# Fitting an antibody to the strands of YqfC

A phenylalanine, the only one in the sporulation protein YqfC, sits among the valines, leucines and acidic residues of the site studied here. The binder is an antibody Fv. Every structure and binding effect described is a prediction from computation, with nothing measured.

Target: MKMIDKIKNYIYDPKMSVHIYKNKVNIVNYVEIEHFDSNKVIVSTDDGNITVEGKNLVVSKLLGNEILISGDIKQIELR

Starting design: VH: EVQLVESGGNLVQPGGSLRLSCEVSGFTVSQNFMSWVRQAPGQGLEWLSIILSDGTKYYAESVKDRFTISRPDSKNTLYLQMNSLRAEDTGTYFCARLTVGRRSDKDVWGQGTTVTVSS VL: DIQMTQSPSSLSASVGDRVTITCQASQDVQYFLNWYQQKPGKAPKLLIYGADNLATGVSSKFSGSGSGTHFTLTISSLQPEDIATYYCQQYYQLPWSFGGGTKVEIK

Predicted complex (target, then binder):
Amino acid sequence: MKMIDKIKNYIYDPKMSVHIYKNKVNIVNYVEIEHFDSNKVIVSTDDGNITVEGKNLVVSKLLGNEILISGDIKQIELR
Amino acid sequence: EVQLVESGGNLVQPGGSLRLSCEVSGFTVSQNFMSWVRQAPGQGLEWLSIILSDGTKYYAESVKDRFTISRPDSKNTLYLQMNSLRAEDTGTYFCARLTVGRRSDKDVWGQGTTVTVSS
Amino acid sequence: DIQMTQSPSSLSASVGDRVTITCQASQDVQYFLNWYQQKPGKAPKLLIYGADNLATGVSSKFSGSGSGTHFTLTISSLQPEDIATYYCQQYYQLPWSFGGGTKVEIK
Repeated sequence: MKMIDKIKNYIYDPKMSVHIYKNKVNIVNYVEIEHFDSNKVIVSTDDGNITVEGKNLVVSKLLGNEILISGDIKQIELR
Repeated sequence: EVQLVESGGNLVQPGGSLRLSCEVSGFTVSQNFMSWVRQAPGQGLEWLSIILSDGTKYYAESVKDRFTISRPDSKNTLYLQMNSLRAEDTGTYFCARLTVGRRSDKDVWGQGTTVTVSS
Repeated sequence: DIQMTQSPSSLSASVGDRVTITCQASQDVQYFLNWYQQKPGKAPKLLIYGADNLATGVSSKFSGSGSGTHFTLTISSLQPEDIATYYCQQYYQLPWSFGGGTKVEIK
């Protein structure tokens, strides 16, 4: 990571956080949606990938730094 | 190969209606966030609408209540229904998959379809 | 809603000149800002994403900088193929929005 990237990360506090509710997962400071279908959503972050598995999954809220995944959630994995 | 092809642009009178289509190949419309963007002749780009994966729709104020974005699951096609057309709606209409998050490799545009609204 | 203001609206420069275009957001968009190049009759092409990242296949003569509400696009050495209109676009918050554009010409 270049020095300028470390300074940007410090200023904007880009640490990812995951907030889990019944039938919802909110991910703050995501990088990209890597994969999306109704059974699996894979989201990349600066701290690794988050995989959400389940049924009827949709991405229902989208901000530059925040994403909401809704549906019948069975498993969440951080790798 | 990823490709977006718009169609349905035409000459219409003020107050008329038109439906634009965007046929998509290379990815699934319902698994992506799809937008419409327009450009009046000699003018800048104007973002118009997006449909999210849960079907939630957002519109620019300039077209809210007159335009409807949709993506029927049985077709890999994005639509824009345009009602109550006005002269200021004249322009080229692009469908696009615009950047979300911090990665740019998924940005893709069609070549556009032209709508002319004149009396 | 977030409004994007570009300046200048047009400019003329000589071949080989360094060109700088600015974009100001009405609210903090952090670094969620793209720069596009559009040539007449063509769809826009992404140059810079996330304020300062070069898009795949784009010449390194283009660079972006800034965060928050003030952003710049720089063309290090202007060439005839760079004649185009350049747009900034915020993607921090829906509804998304483009700047008014900057038309770049060779004098």

Binder residues are marked HC (heavy chain) or LC (light chain) and numbered sequentially along each chain. Unmarked residues belong to the target. Each mutant is made from the running best and compared with it.

## The hydrophobic patch and HC CDR3

What is the expected binding outcome of HC Phe33 to Asp?

Binding is likely to be greatly impaired. The CDR1 phenyl ring rests against Ile33, Val59 and Leu62, whereas the mutant has no reliable placement on the target. A short, charged side chain probably cannot cover this greasy patch and is costly to bury.

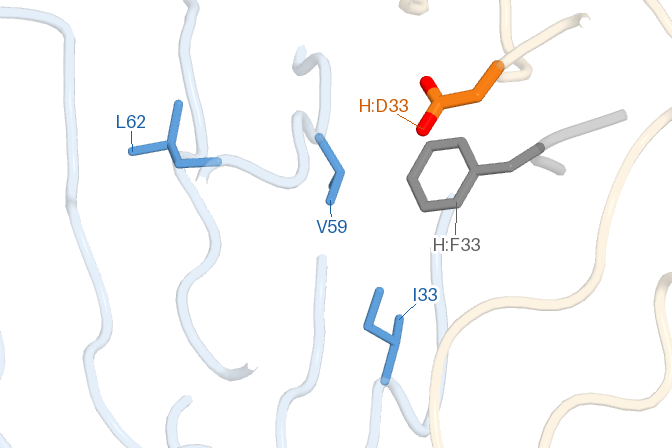
HC Phe33 to Asp beside Ile33, Val59 and Leu62, with the old side chain gray, the new one orange and target residues blue. Each close-up shows one of several predicted models, with close polar atoms joined by dashes; only those that persist from model to model count as bonds in the text.

In short, what effect should HC Gly101 to Ala have?

It is expected to diminish binding. This CDR3 glycine only grazes Tyr30, Val31, Glu32 and Gly64, yet with alanine the complex cannot be modelled with confidence. The loop may need glycine's backbone freedom, or lack room for a methyl group.

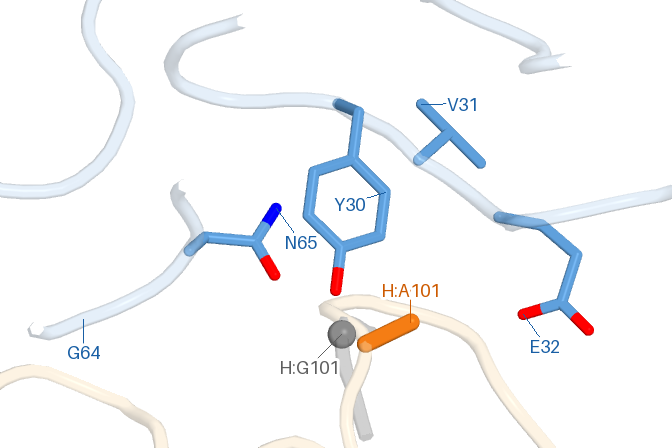
HC Gly101 to Ala near Tyr30, Val31, Glu32 and Gly64.

Would ordering HC Lys106 to Pro give a better binder?

No, a far worse one is predicted. The CDR3 lysine hydrogen bonds to the backbone of Ile33, and the mutant's pose is uncertain. Proline cannot donate that bond, and its ring may also distort the loop.

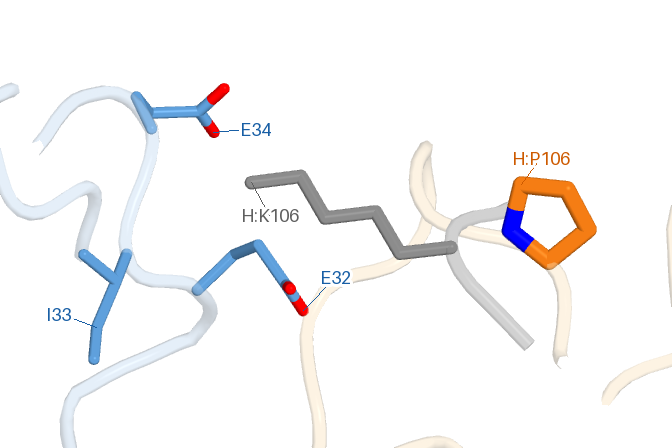
HC Lys106 to Pro, overlaid on the earlier pose, near Glu32, Ile33 and Glu34.

## The CDR2 loops

What would you expect from LC Gly50 to Pro?

Expect stronger binding, probably. Neither residue keeps a steady contact with the target, but nearby LC Tyr31 now leans on Lys8, while LC Asp52 comes close to the like-charged Asp5. Proline may help by stiffening CDR2, though the contacts do not settle this. The mutant becomes the running best.

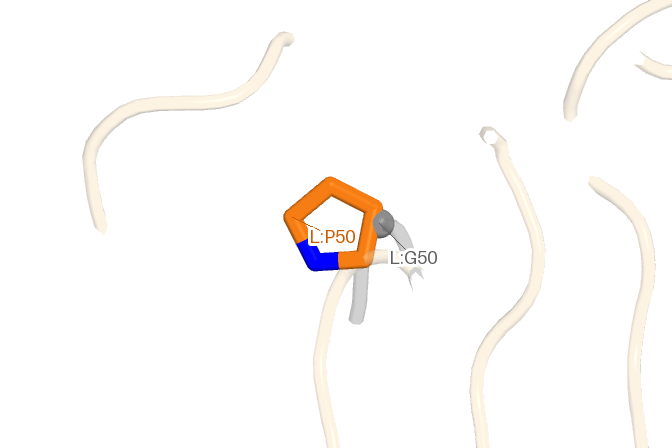
LC Gly50 to Pro, with no target residue near enough to be drawn.

Does the mutant with HC Ser53 to Thr and HC Asp54 to Glu retain less affinity?

No, it is predicted to hold much more. In the running best, HC Ser53 only brushes Phe36. Threonine nestles against Phe36, Val58 and Val59 and hydrogen bonds to the Val59 backbone. HC Glu54 makes no lasting contact, where aspartate skimmed Val58 and Val59. HC Thr56 also gains a bond to the Val59 backbone and contact with Ser60, and HC Arg103 gains a backbone hydrogen bond to Glu32.

The loop seems better seated along the strand, but neither replacement can be credited alone. Both are carried forward.

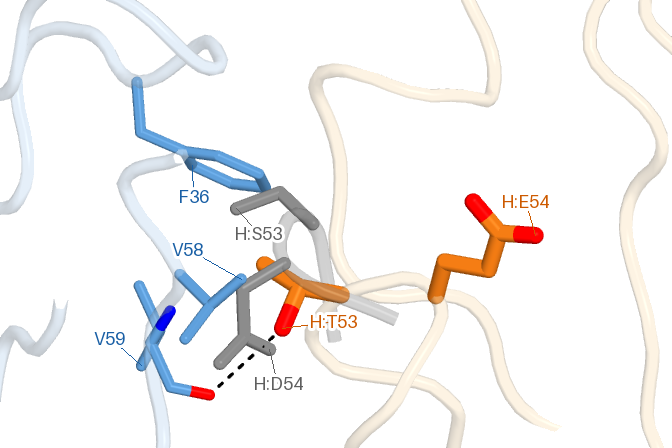
HC Ser53 to Thr and HC Asp54 to Glu by Phe36, Val58 and Val59, with the old binder overlaid on the new pose.

## The strands around Glu32 and Leu62

Do HC Phe33 to Leu and LC Phe32 to Tyr leave binding better or worse?

Much worse, by prediction. HC Phe33 covers Ile33, Phe36, Val59 and Leu62, while leucine makes only glancing contacts and misses Val59. HC Thr53 also loses its packing against Val59, and HC Val100 leaves Leu62. In LC CDR1, tyrosine meets Gly64 and Asn65 just as phenylalanine did. The underfilled patch is therefore the likelier cause, and a new salt bridge from HC Lys106 to Glu34 does not make up for it.

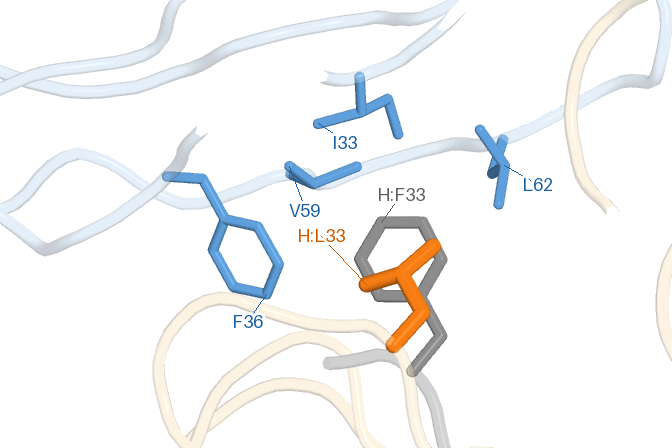
HC Phe33 to Leu among Ile33, Phe36, Val59 and Leu62.

What outcome is expected for HC Val100 to Ile with HC Gly101 to Ser?

Binding is likely impaired. Valine lies against Leu62, but isoleucine only grazes Val31. Serine adds packing and a hydrogen bond with Glu32, yet the binder shifts and HC Phe33 loses Phe36 and Val59. Together with the alanine mutant, this suggests that HC position 101 tolerates side chains poorly, although isoleucine may share the blame.

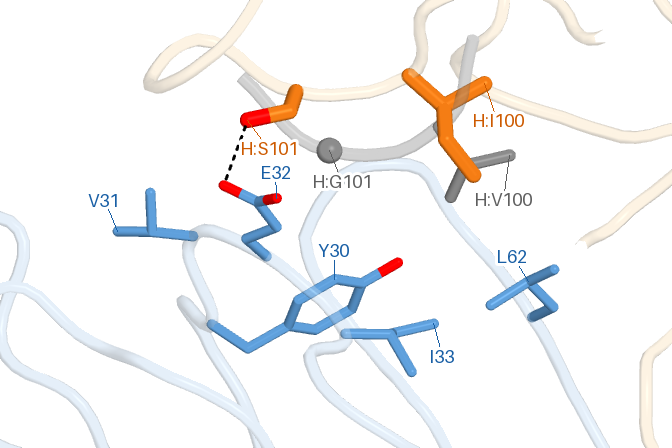
HC Val100 to Ile and HC Gly101 to Ser near Val31, Glu32 and Leu62.

Briefly, what should HC Arg103 to His do to binding?

It is expected to diminish it sharply. The CDR3 arginine lies along Val31, makes a backbone hydrogen bond to Glu32 and forms a salt bridge with Glu34. Histidine, shorter and mostly neutral, just skims Val31 and Glu32, and HC Phe33 again loses Phe36 and Val59. This acidic strand appears to favor a long, positive side chain.

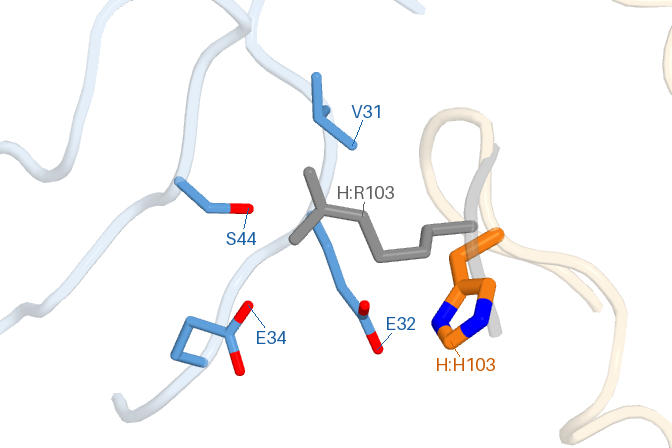
HC Arg103 to His near Val31, Glu32 and Glu34.

Would ordering HC Ser104 to Phe with LC Asn53 to Val give a better binder?

No, the prediction is a far worse binder. Phenylalanine keeps serine's backbone hydrogen bond to Glu32 and adds packing there, while valine in LC CDR2 gives up asparagine's faint contact with Lys2. The pose moves, however, and HC Phe33 and HC Thr53 both lose their packing against Val59. The bulky ring may displace the binder, but its effect is not isolated.

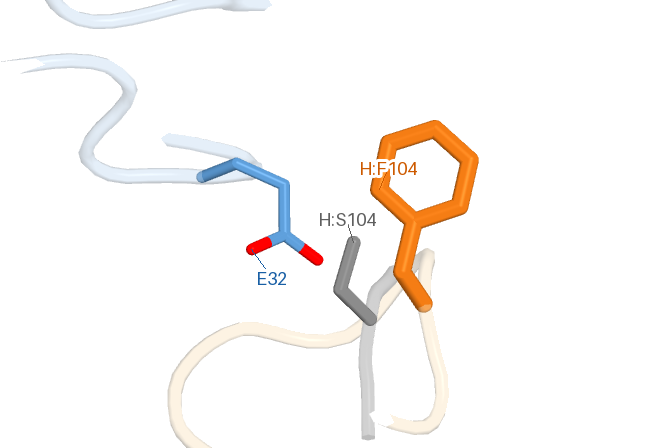
HC Ser104 to Phe beside Glu32.

What would you expect from HC Phe33 to Tyr?

Expect much weaker binding, in all likelihood. Tyrosine keeps Ile33 but loses Phe36, Val59 and Leu62. Nearby, HC Thr53 no longer presses on Val58 and Val59, and HC Thr56 loses its bond to the Val59 backbone. The only chemical change is a hydroxyl, so the patch probably has no room or polar partner for it.

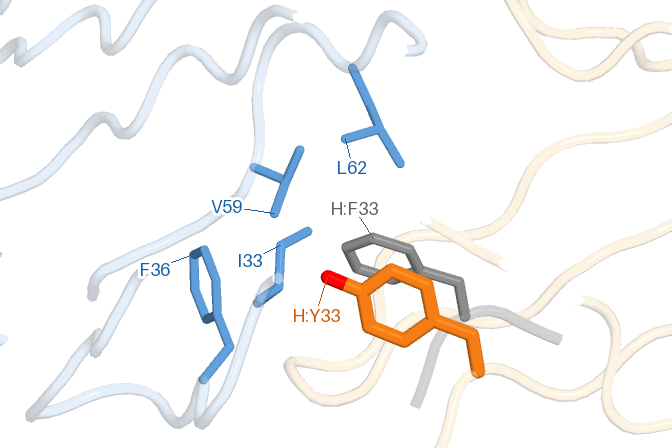
HC Phe33 to Tyr among Ile33, Phe36, Val59 and Leu62.

## The Val59 strand and the light-chain edge

Does the mutant combining HC Leu52 to Ala, HC Lys106 to Gln and LC Asp52 to Phe retain less affinity?

Yes, it is predicted to retain far less. HC Leu52 in CDR2 covers Val59 and Leu62, whereas alanine scarcely reaches Val59. Glutamine loses lysine's light contacts with Glu32 and Ile33. LC Phe52 finds Tyr12, but gives up aspartate's contact with Ile4 and salt bridge with Lys8. The pose also shifts. Lost hydrophobic bulk and lost charges could all contribute.

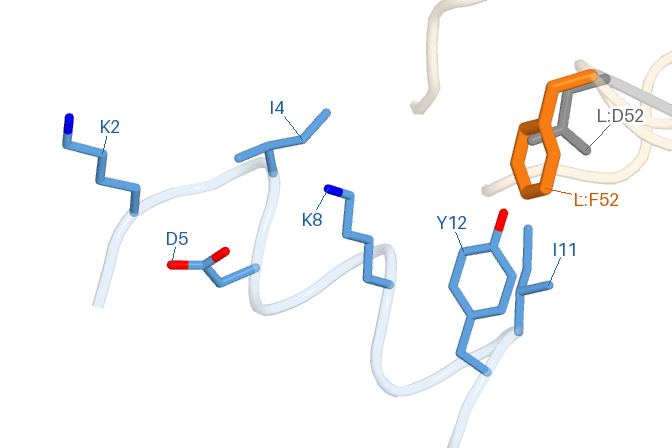
LC Asp52 to Phe near Ile4, Lys8 and Tyr12.

Do HC Phe33 to Leu, HC Thr53 to Asp and LC Tyr92 to Leu leave binding better or worse?

Far worse, as modelled. HC Leu33 reaches Phe36 and Leu62 but misses Ile33 and Val59. Aspartate keeps only Val58 and loses threonine's bond to the Val59 backbone, plausibly because a carboxylate cannot donate a hydrogen bond. LC Leu92 in CDR3 preserves the backbone-to-backbone bond with Gly64, so the heavy-chain replacements are the stronger suspects.

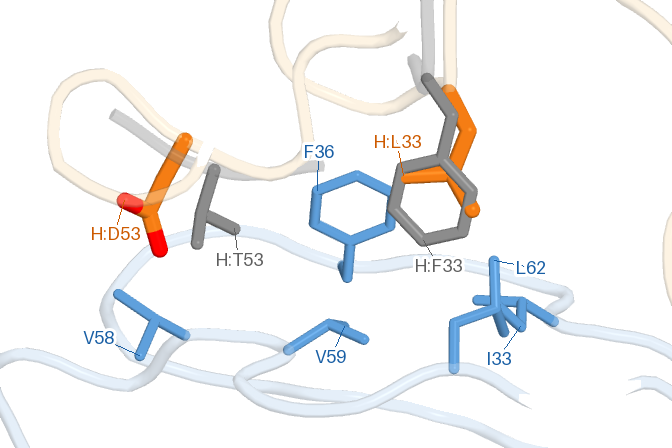
HC Phe33 to Leu and HC Thr53 to Asp near Ile33, Phe36, Val58, Val59 and Leu62.

What is the expected outcome of HC Thr53 to Ser, HC Thr56 to Ile and LC Tyr31 to Ile?

Binding is likely improved. Serine gives up packing against Phe36 and Val59 but keeps Val58 and the bond to the Val59 backbone, hinting that the hydroxyl matters more than threonine's methyl. HC Ile56 still rests on Ser60, though without threonine's hydrogen bond. LC Ile31 trades tyrosine's contact with Lys8 for one with Tyr12, whose ring should suit a nonpolar neighbor. The contacts do not reveal the source of the gain, and all three replacements enter the running best.

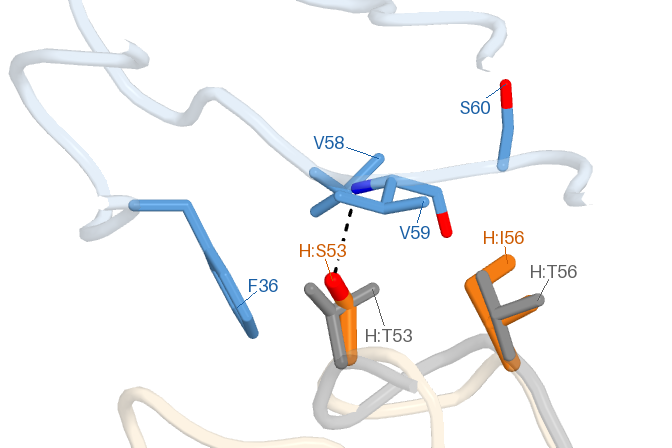
HC Thr53 to Ser and HC Thr56 to Ile near Phe36, Val58, Val59 and Ser60.

In short, what is the effect of HC Phe33 to Leu, HC Ser53 to Ala and HC Arg103 to Asn?

They are expected to diminish binding. Leucine keeps only Phe36 from the hydrophobic patch, although HC Val100 picks up Ile33. Alanine still touches Val58 but has no hydroxyl for the Val59 backbone. Asparagine hydrogen bonds to Glu32 in place of arginine's Val31 contact and Glu34 salt bridge. Each replacement removes an interaction, so none can be singled out.

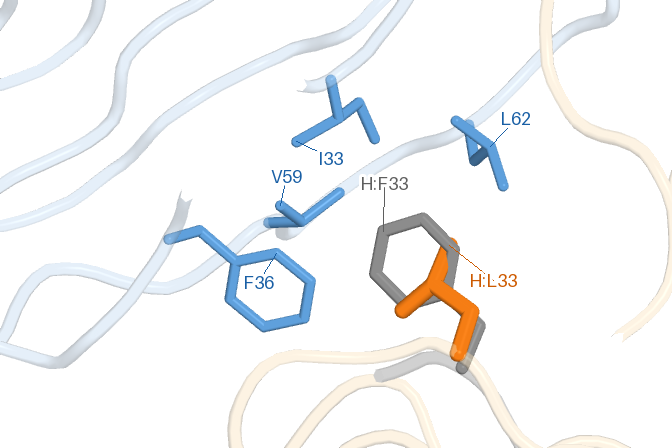
HC Phe33 to Leu beside Ile33, Phe36, Val59 and Leu62.

Would ordering HC Ser53 to Asp, LC Tyr91 to Arg and LC Tyr92 to Trp give a better binder?

No, a worse one is predicted. Aspartate leaves Val58 and the Val59 backbone and lies against the like-charged Asp37. LC Arg91 only brushes Gly64, where tyrosine brushed Leu63 too. Tryptophan keeps the Gly64 backbone bond and spreads over Leu63, Gly64 and Asn65. However, the binder shifts, pulling HC Phe33 off Val59 and Leu62, and HC Leu52 off Val59. Those losses probably outweigh the added contact at the edge.

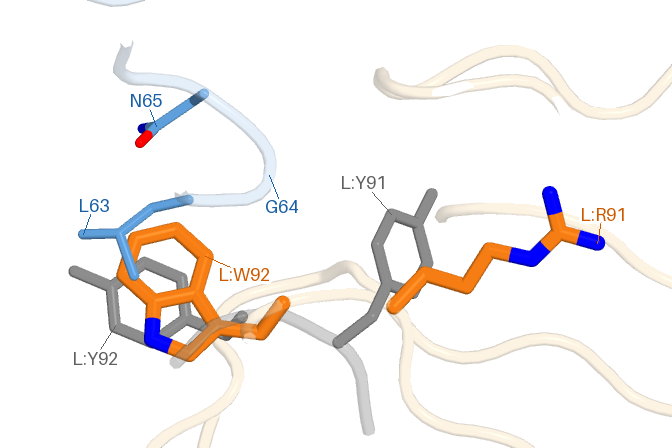
LC Tyr91 to Arg and LC Tyr92 to Trp near Leu63, Gly64 and Asn65.

## The whole interface

The best design overall carries HC Asp54 to Glu, HC Thr56 to Ile, LC Tyr31 to Ile and LC Gly50 to Pro, with HC position 53 back at serine. Its interface is modelled with confidence, and it is predicted to bind far better than the starting design.

Final design: VH: EVQLVESGGNLVQPGGSLRLSCEVSGFTVSQNFMSWVRQAPGQGLEWLSIILSEGIKYYAESVKDRFTISRPDSKNTLYLQMNSLRAEDTGTYFCARLTVGRRSDKDVWGQGTTVTVSS VL: DIQMTQSPSSLSASVGDRVTITCQASQDVQIFLNWYQQKPGKAPKLLIYPADNLATGVSSKFSGSGSGTHFTLTISSLQPEDIATYYCQQYYQLPWSFGGGTKVEIK

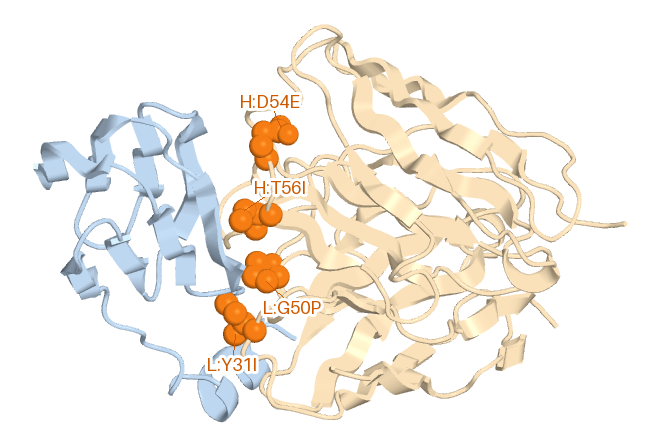
The final complex, with the target pale blue, the binder pale orange and side chains that differ from the start as orange spheres.

The predictions favor phenylalanine at HC position 33 over Ile33, Phe36, Val59 and Leu62, supported by nonpolar HC Leu52 and HC Val100. They favor a small hydroxyl side chain at HC position 53, bonded to the Val59 backbone. In HC CDR3 they favor glycine at 101 and long, positive side chains facing the acids: HC Arg102 at Asp46, HC Arg103 at Glu34 and HC Lys106 at Glu32. Proline is favored at LC position 50, while the Gly64 backbone bond from LC position 92 survives every side chain tried.

They disfavor Asp or Tyr at HC position 33, Ala at HC 101, His at HC 103 and Pro at HC 106. Combinations containing HC Leu33 or HC Asp53 also fare poorly. Above all, they argue against gaining contacts at the edge while loosening the hold on the hydrophobic patch.